The nanobody covers a patch of a YraN family protein from Senegalimassilia where a helix, neighboring strands and an exposed loop meet, mixing hydrophobic side chains with glutamates.

Target sequence: MVGIDTQHEAEGIAARFLTRHGYEIIARRWRCPSGTADIIARDSEELVFAGVAASRKAHPAARPVDSEKRARLESVAAAFTSRYDAECIPFRFDVVSVVIYDGSDRAMIRHHINALG

Starting nanobody: EVQLVESGGGLVQPGGSLRLSCAASGGTSSTNIMGWFRQAPGKEREFVAAINTGSGNTAYADSVKGRFTISADNSKNTAYLQMNSLKPEDTAVYYCAKRVSGFTYDWGQGTLVTVSS

Backbone model:
Amino acid sequence: MVGIDTQHEAEGIAARFLTRHGYEIIARRWRCPSGTADIIARDSEELVFAGVAASRKAHPAARPVDSEKRARLESVAAAFTSRYDAECIPFRFDVVSVVIYDGSDRAMIRHHINALG
Amino acid sequence: EVQLVESGGGLVQPGGSLRLSCAASGGTSSTNIMGWFRQAPGKEREFVAAINTGSGNTAYADSVKGRFTISADNSKNTAYLQMNSLKPEDTAVYYCAKRVSGFTYDWGQGTLVTVSS
């Protein structure tokens, strides 16, 4: 529900946050016919598909993932892993919630590991 | 639902070897990805190895690279894990897994491997 500039800013913040916490960023805004993965990263031995939930209000909780969104995310993960010969690597879905405050370089970040499981 | 039956676990001395087998039967709507996870007492289940039985591509956890080898015999719908140079740290229940979809696996009942002097 935020503008694309805010979403892209939040994605940059989330990627830097993940990098600082030891994740390797593999791709950003990876597109396929089934949809887009905001961030694809590696957590040691697991691929992490991270959705970025951006807000300019104090909105700490990520929305629940319904069955239709889950199916779309599974299709995007299948497409990525097939294209890059990574089907054997286990993968999960995380959510990174980012609240961006006007007039500040600071953001509030929450990392919800394994949001589908 | 895919049925997975593990065998080959047991007690072995450090430096020894074991070969685990996992026979798959039944089920529909599954991928070609078969693999092994393990769970030591008090720890979370962790990835060990996987194979794409169609392409032959493999992946291994860093802790087992060079010591464990995964293979498959498609005529028997069976995956194998050859475990060499076993260490006490390899002691765990080993679970065969087959990926049904992107984020979902079917699991075997597990086979215990104990590495002890």

All structures and outcomes here are computed, not measured. Numbering is sequential along each chain, not by an antibody scheme. Changes are always in the binder, and the residues they contact are the target's.

## Mutant 1

I33Y replaces a CDR1 isoleucine resting on the target's Glu87. R99Y replaces a CDR3 arginine that lies against Phe91 and hydrogen-bonds to the backbone of Glu87 and Ile89. The mutant ranks far worse than the start and has no reliable pose. Tyrosine probably cannot reproduce arginine's bonds, though either change could be responsible.

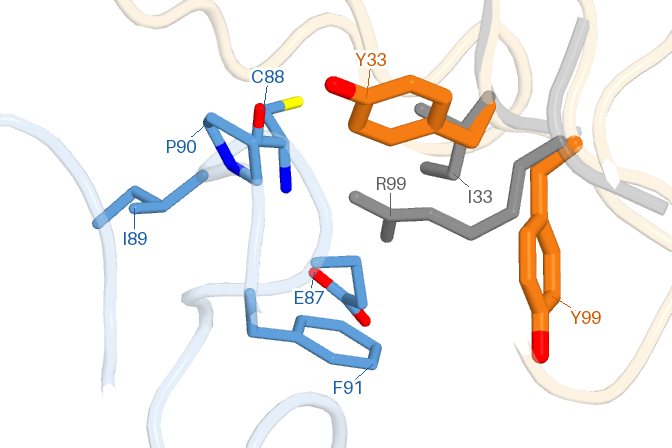
R99Y and I33Y overlaid on the earlier pose near Glu87 and Ile89, with old side chains gray, new ones orange and target residues blue. In every panel, a dashed line is a polar contact in that particular model; a bond that most other predictions lack is treated as absent in the text.

## Mutant 2

G54V alters a CDR2 glycine with no lasting contact, and G102Y a CDR3 glycine that grazes Phe91. The pair is predicted to improve binding and becomes the working design. Tyr102 lies against Ala77, Ala78 and Phe91, while the binder's Ser101 gains a hydrogen bond to Glu74 and its Phe103 reaches Phe49. Val54 stays unengaged, so the ring covering hydrophobic surface is the likelier cause.

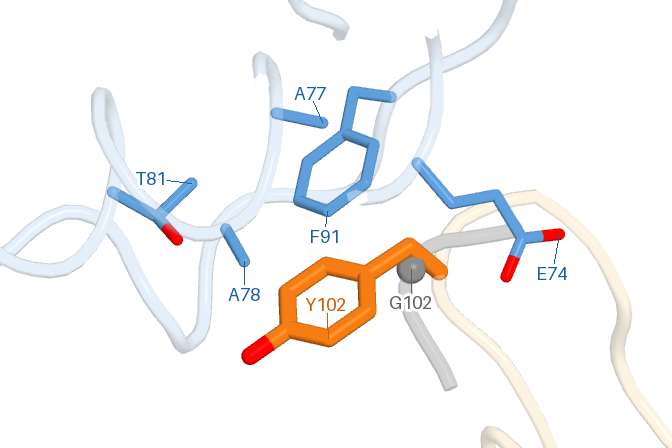
G102Y beside the target's Ala77, Ala78 and Phe91.

## Mutant 3

A50Q enlarges a CDR2 alanine sitting on Cys88, and R99Y again removes the arginine that holds the target's loop backbone. This comes out far behind the working design in the prediction. No dependable pose emerges, and suspicion falls on the recurring R99Y without clearing glutamine.

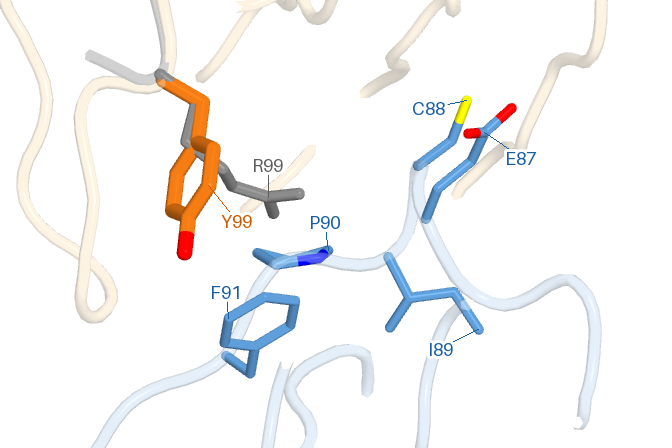
R99Y overlaid on the earlier pose, by the target's Glu87 and Ile89.

## Mutant 4

Y102F takes the hydroxyl from the ring on Ala77, Ala78 and Phe91, while T104D replaces a CDR3 threonine hydrogen-bonded to Arg70. Together they are computed to be unfavorable. Asp104 forms a salt bridge with Arg70 but sits near Glu74, where repulsion may offset it. Phe102 trades Ala77 for Glu74, and the binder's Ser101 loses its hydrogen bond.

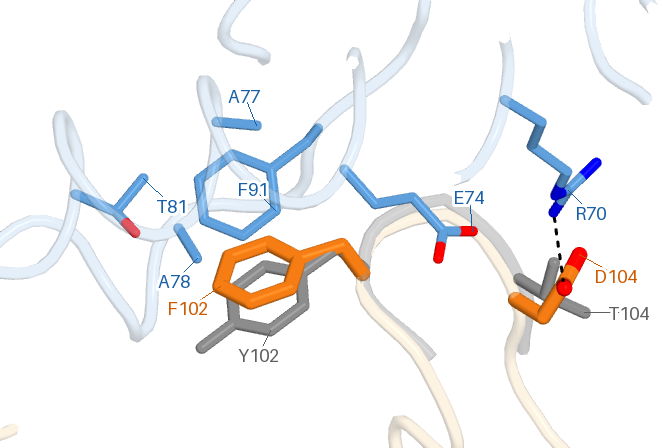
Y102F and T104D with the target's Arg70, Glu74 and Phe91.

## Mutant 5

In CDR2, I51G removes a side chain from a residue that brushes Cys88, and N57Y replaces a hydrogen-bond partner of Glu87. The mutant ranks worse. Tyr57 bonds to Asp85 instead, perhaps a poor exchange, and glycine may loosen the binder locally.

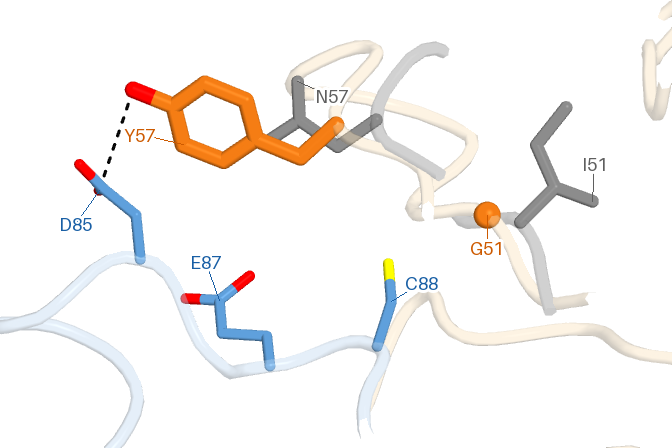
N57Y and I51G near the target's Asp85, Glu87 and Cys88.

## Mutant 6

A50M lengthens the alanine on Cys88, and N52D puts a charge where a CDR2 asparagine rests on Glu87 and hydrogen-bonds to it. Binding is predicted to weaken. Met50 contacts Pro90 instead, while the binder's Asp52 and Ile33 both lose Glu87. An acid is plausibly unwelcome beside that glutamate.

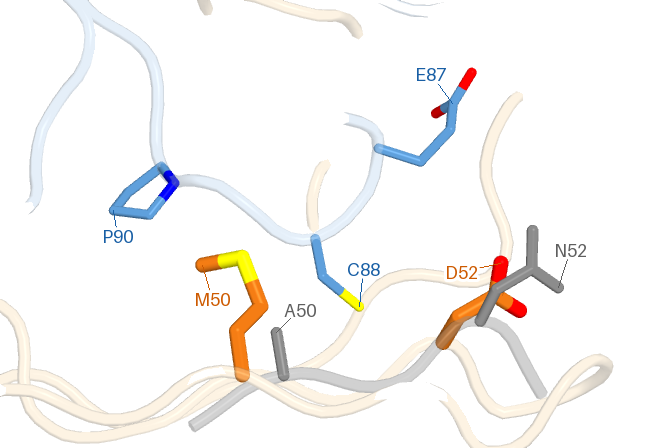
N52D and A50M by the target's Glu87, Cys88 and Pro90.

## Mutant 7

S55D and N57D add two acids to CDR2, where the serine skims Glu87 and the asparagine hydrogen-bonds to it. They come out behind in the prediction. Neither aspartate engages Glu87, and the binder's Asn52 stops resting against it, consistent with charge repulsion.

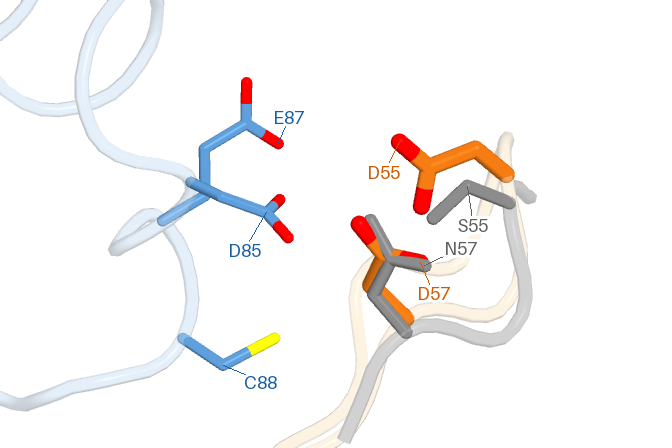
N57D and S55D near the target's Asp85 and Glu87.

## Mutant 8

A50Q replaces the alanine on Cys88, now alongside T58M at a CDR2 threonine only just touching that cysteine. The result ranks far worse. Gln50 keeps the contact and adds a hydrogen bond to the Cys88 backbone, while Met58 stays marginal. These contacts do not explain the drop.

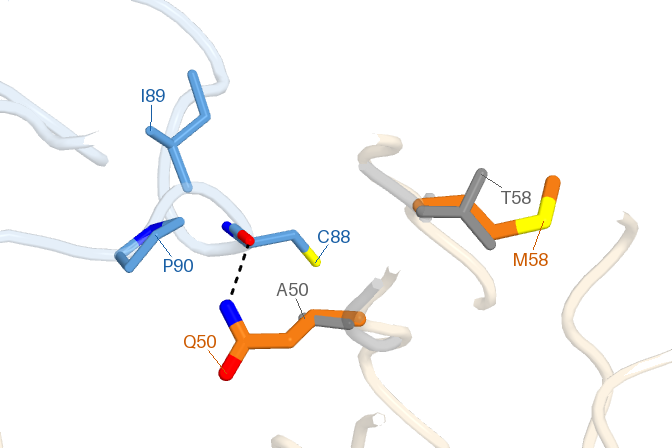
A50Q and T58M along the target's Cys88, Ile89 and Pro90.

## Mutant 9

Y102F alters the ring on Ala77, Ala78 and Phe91, and Y105L a CDR3 tyrosine at the fringe of Pro90 and Phe91. The combination is computed to be strongly unfavorable. The pose becomes uncertain. Tyr105 might support the binder's loop, but its role is not isolated.

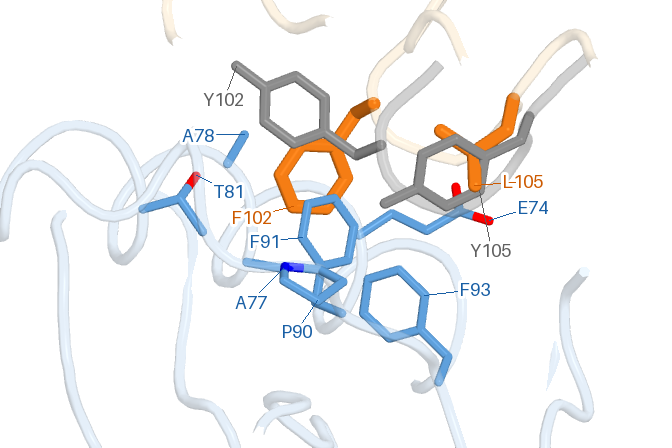
Y102F and Y105L with the target's Ala77, Pro90 and Phe91.

## Mutant 10

I33R offers a positive charge where isoleucine meets Glu87, and R99N shortens the arginine bonded to the backbone of Glu87 and Ile89. This is predicted to impair binding severely, leaving no trustworthy pose. Asparagine is probably too short, although Arg99 is never changed alone.

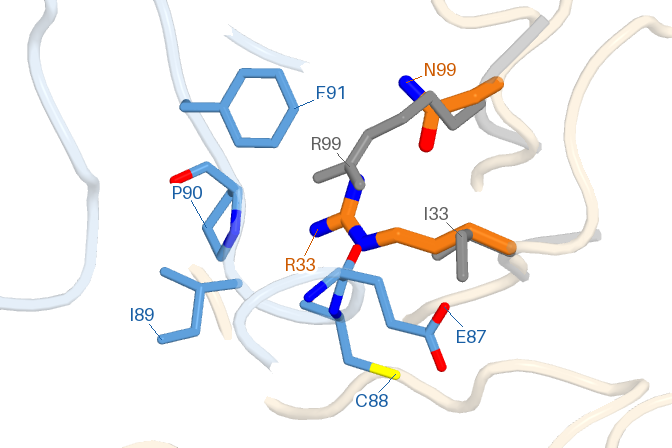
I33R and R99N overlaid on the earlier pose, by the target's Glu87 and Ile89.

## Mutant 11

I51V trims the residue brushing Cys88, and S101A removes a CDR3 serine's hydrogen bond to Glu74. The mutant ranks better, and both changes join the working design. Val51 and Ala101 make only glancing contacts, so the reason is unclear. That hydrogen bond appears dispensable, perhaps because water serves the glutamate equally well.

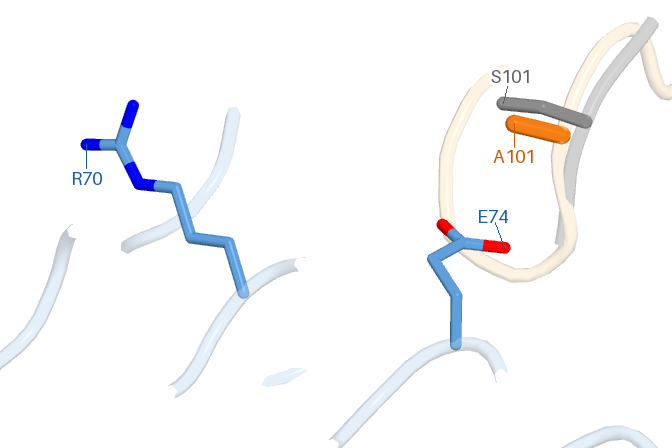
S101A near the target's Arg70 and Glu74.

## Mutant 12

A50D puts an acid in place of the alanine on Cys88, and Y105I replaces the tyrosine bordering Pro90 and Phe91. The prediction puts this far behind, with no settled pose. Burying a charge could be costly, as could losing the ring.

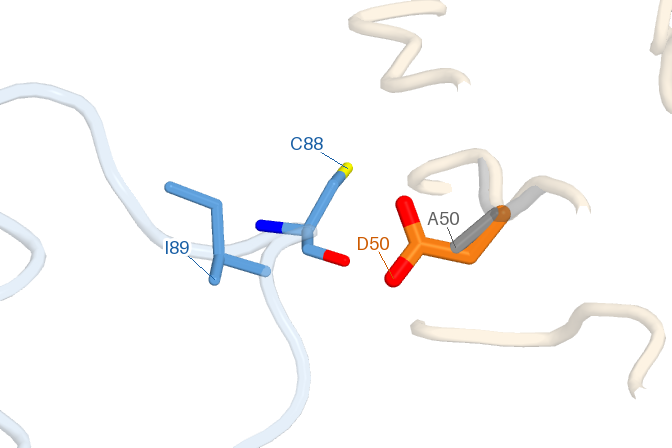
A50D overlaid on the earlier pose, by the target's Cys88 and Ile89.

## Mutant 13

Y102A and F103L shrink two neighboring aromatics. Tyr102 now covers Glu74, Ala77, Ala78, Thr81 and Phe91, while Phe103 nestles among Phe49, Leu73, Glu74, Ala77, Phe91, Arg92, Phe93 and Leu116. Predicted binding weakens sharply. Ala102 keeps only Glu74 and Phe91, and Leu103 those plus Phe93, suggesting an underfilled pocket. The binder's Phe37 also loses Pro90.

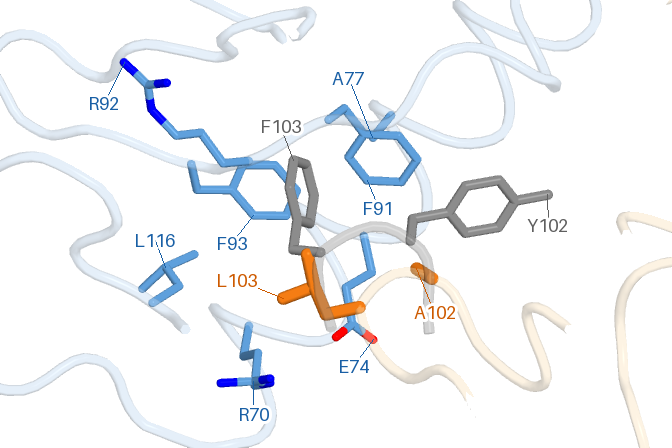
F103L and Y102A among the target's Glu74, Phe91, Phe93 and Leu116.

## Mutant 14

A101K introduces lysine where alanine grazes Glu74, and Y102W enlarges the tyrosine lying along the target's helix. The pair ranks worse. Lys101 forms no salt bridge, and Trp102 loses Ala77, Thr81 and a backbone hydrogen bond with Glu74. The bigger ring seems to fit less well.

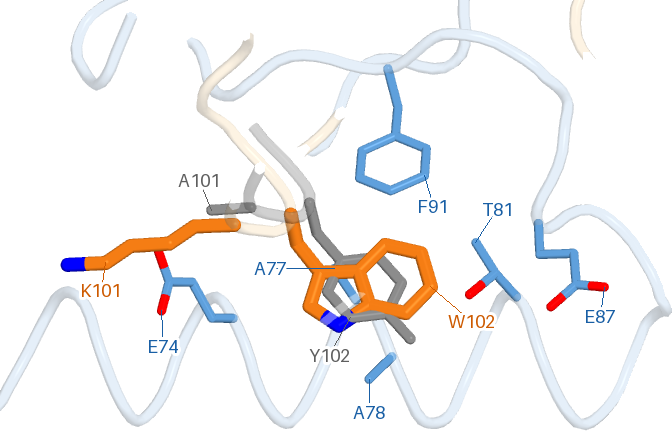
Y102W and A101K beside the target's Glu74, Ala77 and Thr81.

## Mutant 15

I33V alone takes one carbon from the CDR1 residue resting on Glu87. It comes out ahead in the prediction and enters the working design. Val33 retains Glu87 and adds Cys88, so the smaller side chain may let the target's loop settle closer.

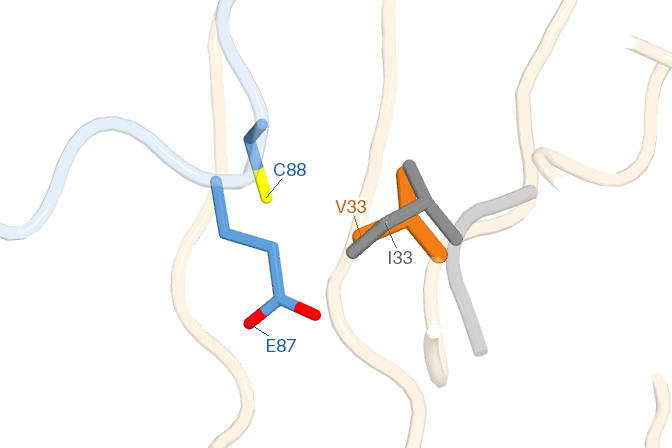
I33V against the target's Glu87 and Cys88.

## Mutant 16

Y102F, this time alone, alters the tyrosine that contacts Ala77, Ala78, Thr81 and Phe91 and makes a backbone hydrogen bond with Glu74. The change is computed to be highly unfavorable. Phe102 keeps most of the packing but loses Thr81, and both it and the binder's Phe103 lose their backbone bonds with Glu74. Val33 also leaves Cys88. The hydroxyl is the only chemical difference, and it probably helps seat the whole loop.

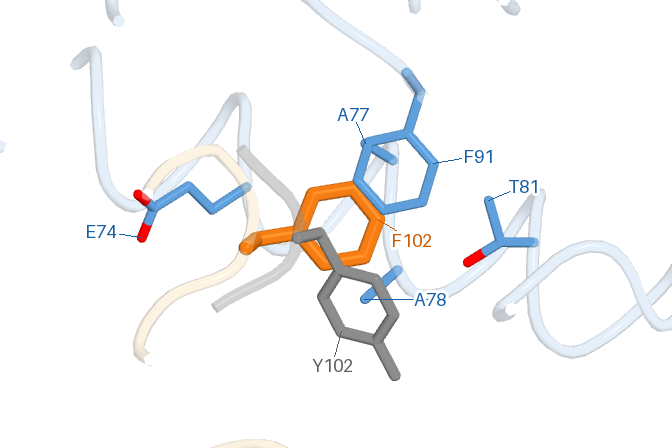
Y102F with the target's Glu74, Thr81 and Phe91.

## Mutant 17

V33G strips the side chain from Glu87 and Cys88, and F103G removes the ring from the pocket around Phe49, Phe91 and Phe93. The mutant ranks far worse and cannot be placed reliably. An emptied pocket and extra backbone flexibility are likely contributors.

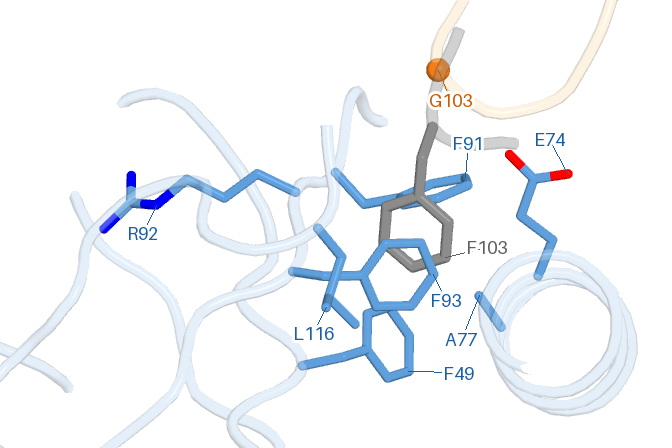
F103G amid the target's Phe49, Phe91, Phe93 and Leu116.

## Mutant 18

V33I restores isoleucine where valine touches Glu87 and Cys88, and N52D replaces the asparagine bonded to Glu87. This is predicted to impair binding greatly. Ile33 loses Cys88, Asp52 loses the hydrogen bond, and the binder's Tyr102 gives up Thr81 and its bond with Glu74. Repulsion from Glu87 probably compounds the cost of undoing I33V.

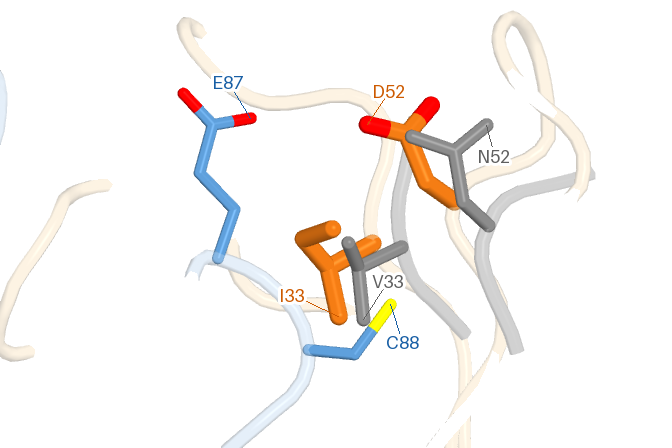
V33I and N52D by the target's Glu87 and Cys88.

## Mutant 19

V51I restores isoleucine at the edge of Cys88, while N52Y swaps the asparagine bonded to Glu87 for a ring. The pair falls far behind in the prediction, with no credible pose. Tyrosine may be too bulky here, though the reversion could contribute.

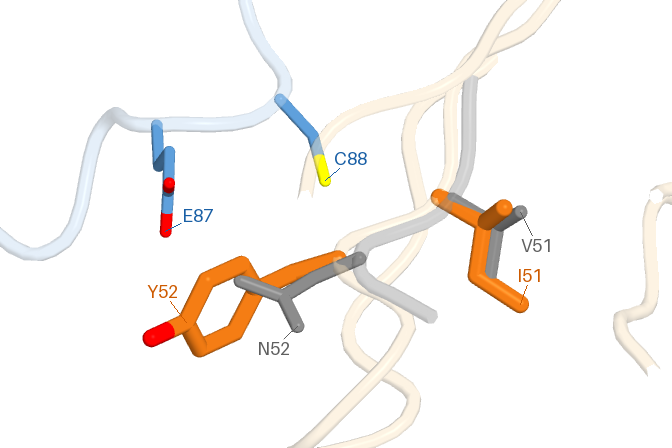
N52Y and V51I overlaid on the earlier pose, near the target's Glu87 and Cys88.

## What this target wants

The best design carries I33V, I51V, G54V, S101A and G102Y. It ranks far better than the start, and its interface is predicted with confidence.

Final sequence: EVQLVESGGGLVQPGGSLRLSCAASGGTSSTNVMGWFRQAPGKEREFVAAVNTVSGNTAYADSVKGRFTISADNSKNTAYLQMNSLKPEDTAVYYCAKRVAYFTYDWGQGTLVTVSS

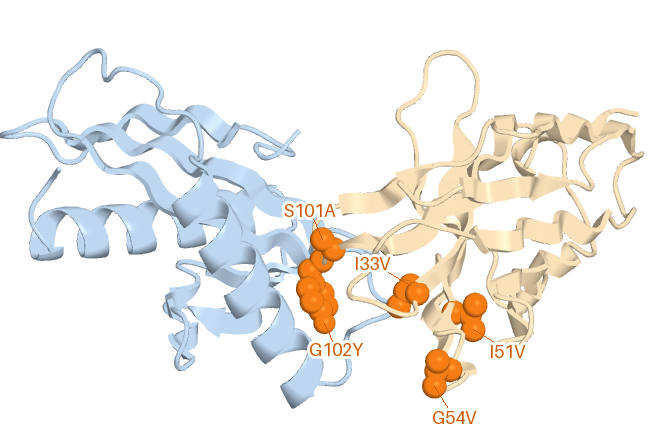
The final complex, with the target pale blue, the binder pale orange and side chains that differ from the start as orange spheres.

The predictions favor two aromatics in CDR3: Phe103 in the hydrophobic pocket between the target's helix and strands, and Tyr102 along the helix. Position 102 prefers tyrosine specifically, since removing just its hydroxyl is costly.

Against the target's loop from Glu87 to Pro90, they favor Arg99 bonding to the backbone, neutral Asn52 bonding to Glu87, and small nonpolar Val33 and Ala50 on Cys88. The binder's Phe47, Ala59, Ala61 and Asp62 extend the interface across Cys88, Pro90 and Glu45, but remain untested.

The predictions argue against acids in CDR2 near Glu87, larger residues at binder positions 33, 50 and 52, and replacing Arg99 or either aromatic. Most of that evidence comes from paired changes, and only the preferences for valine over isoleucine at 33 and tyrosine over phenylalanine at 102 are isolated.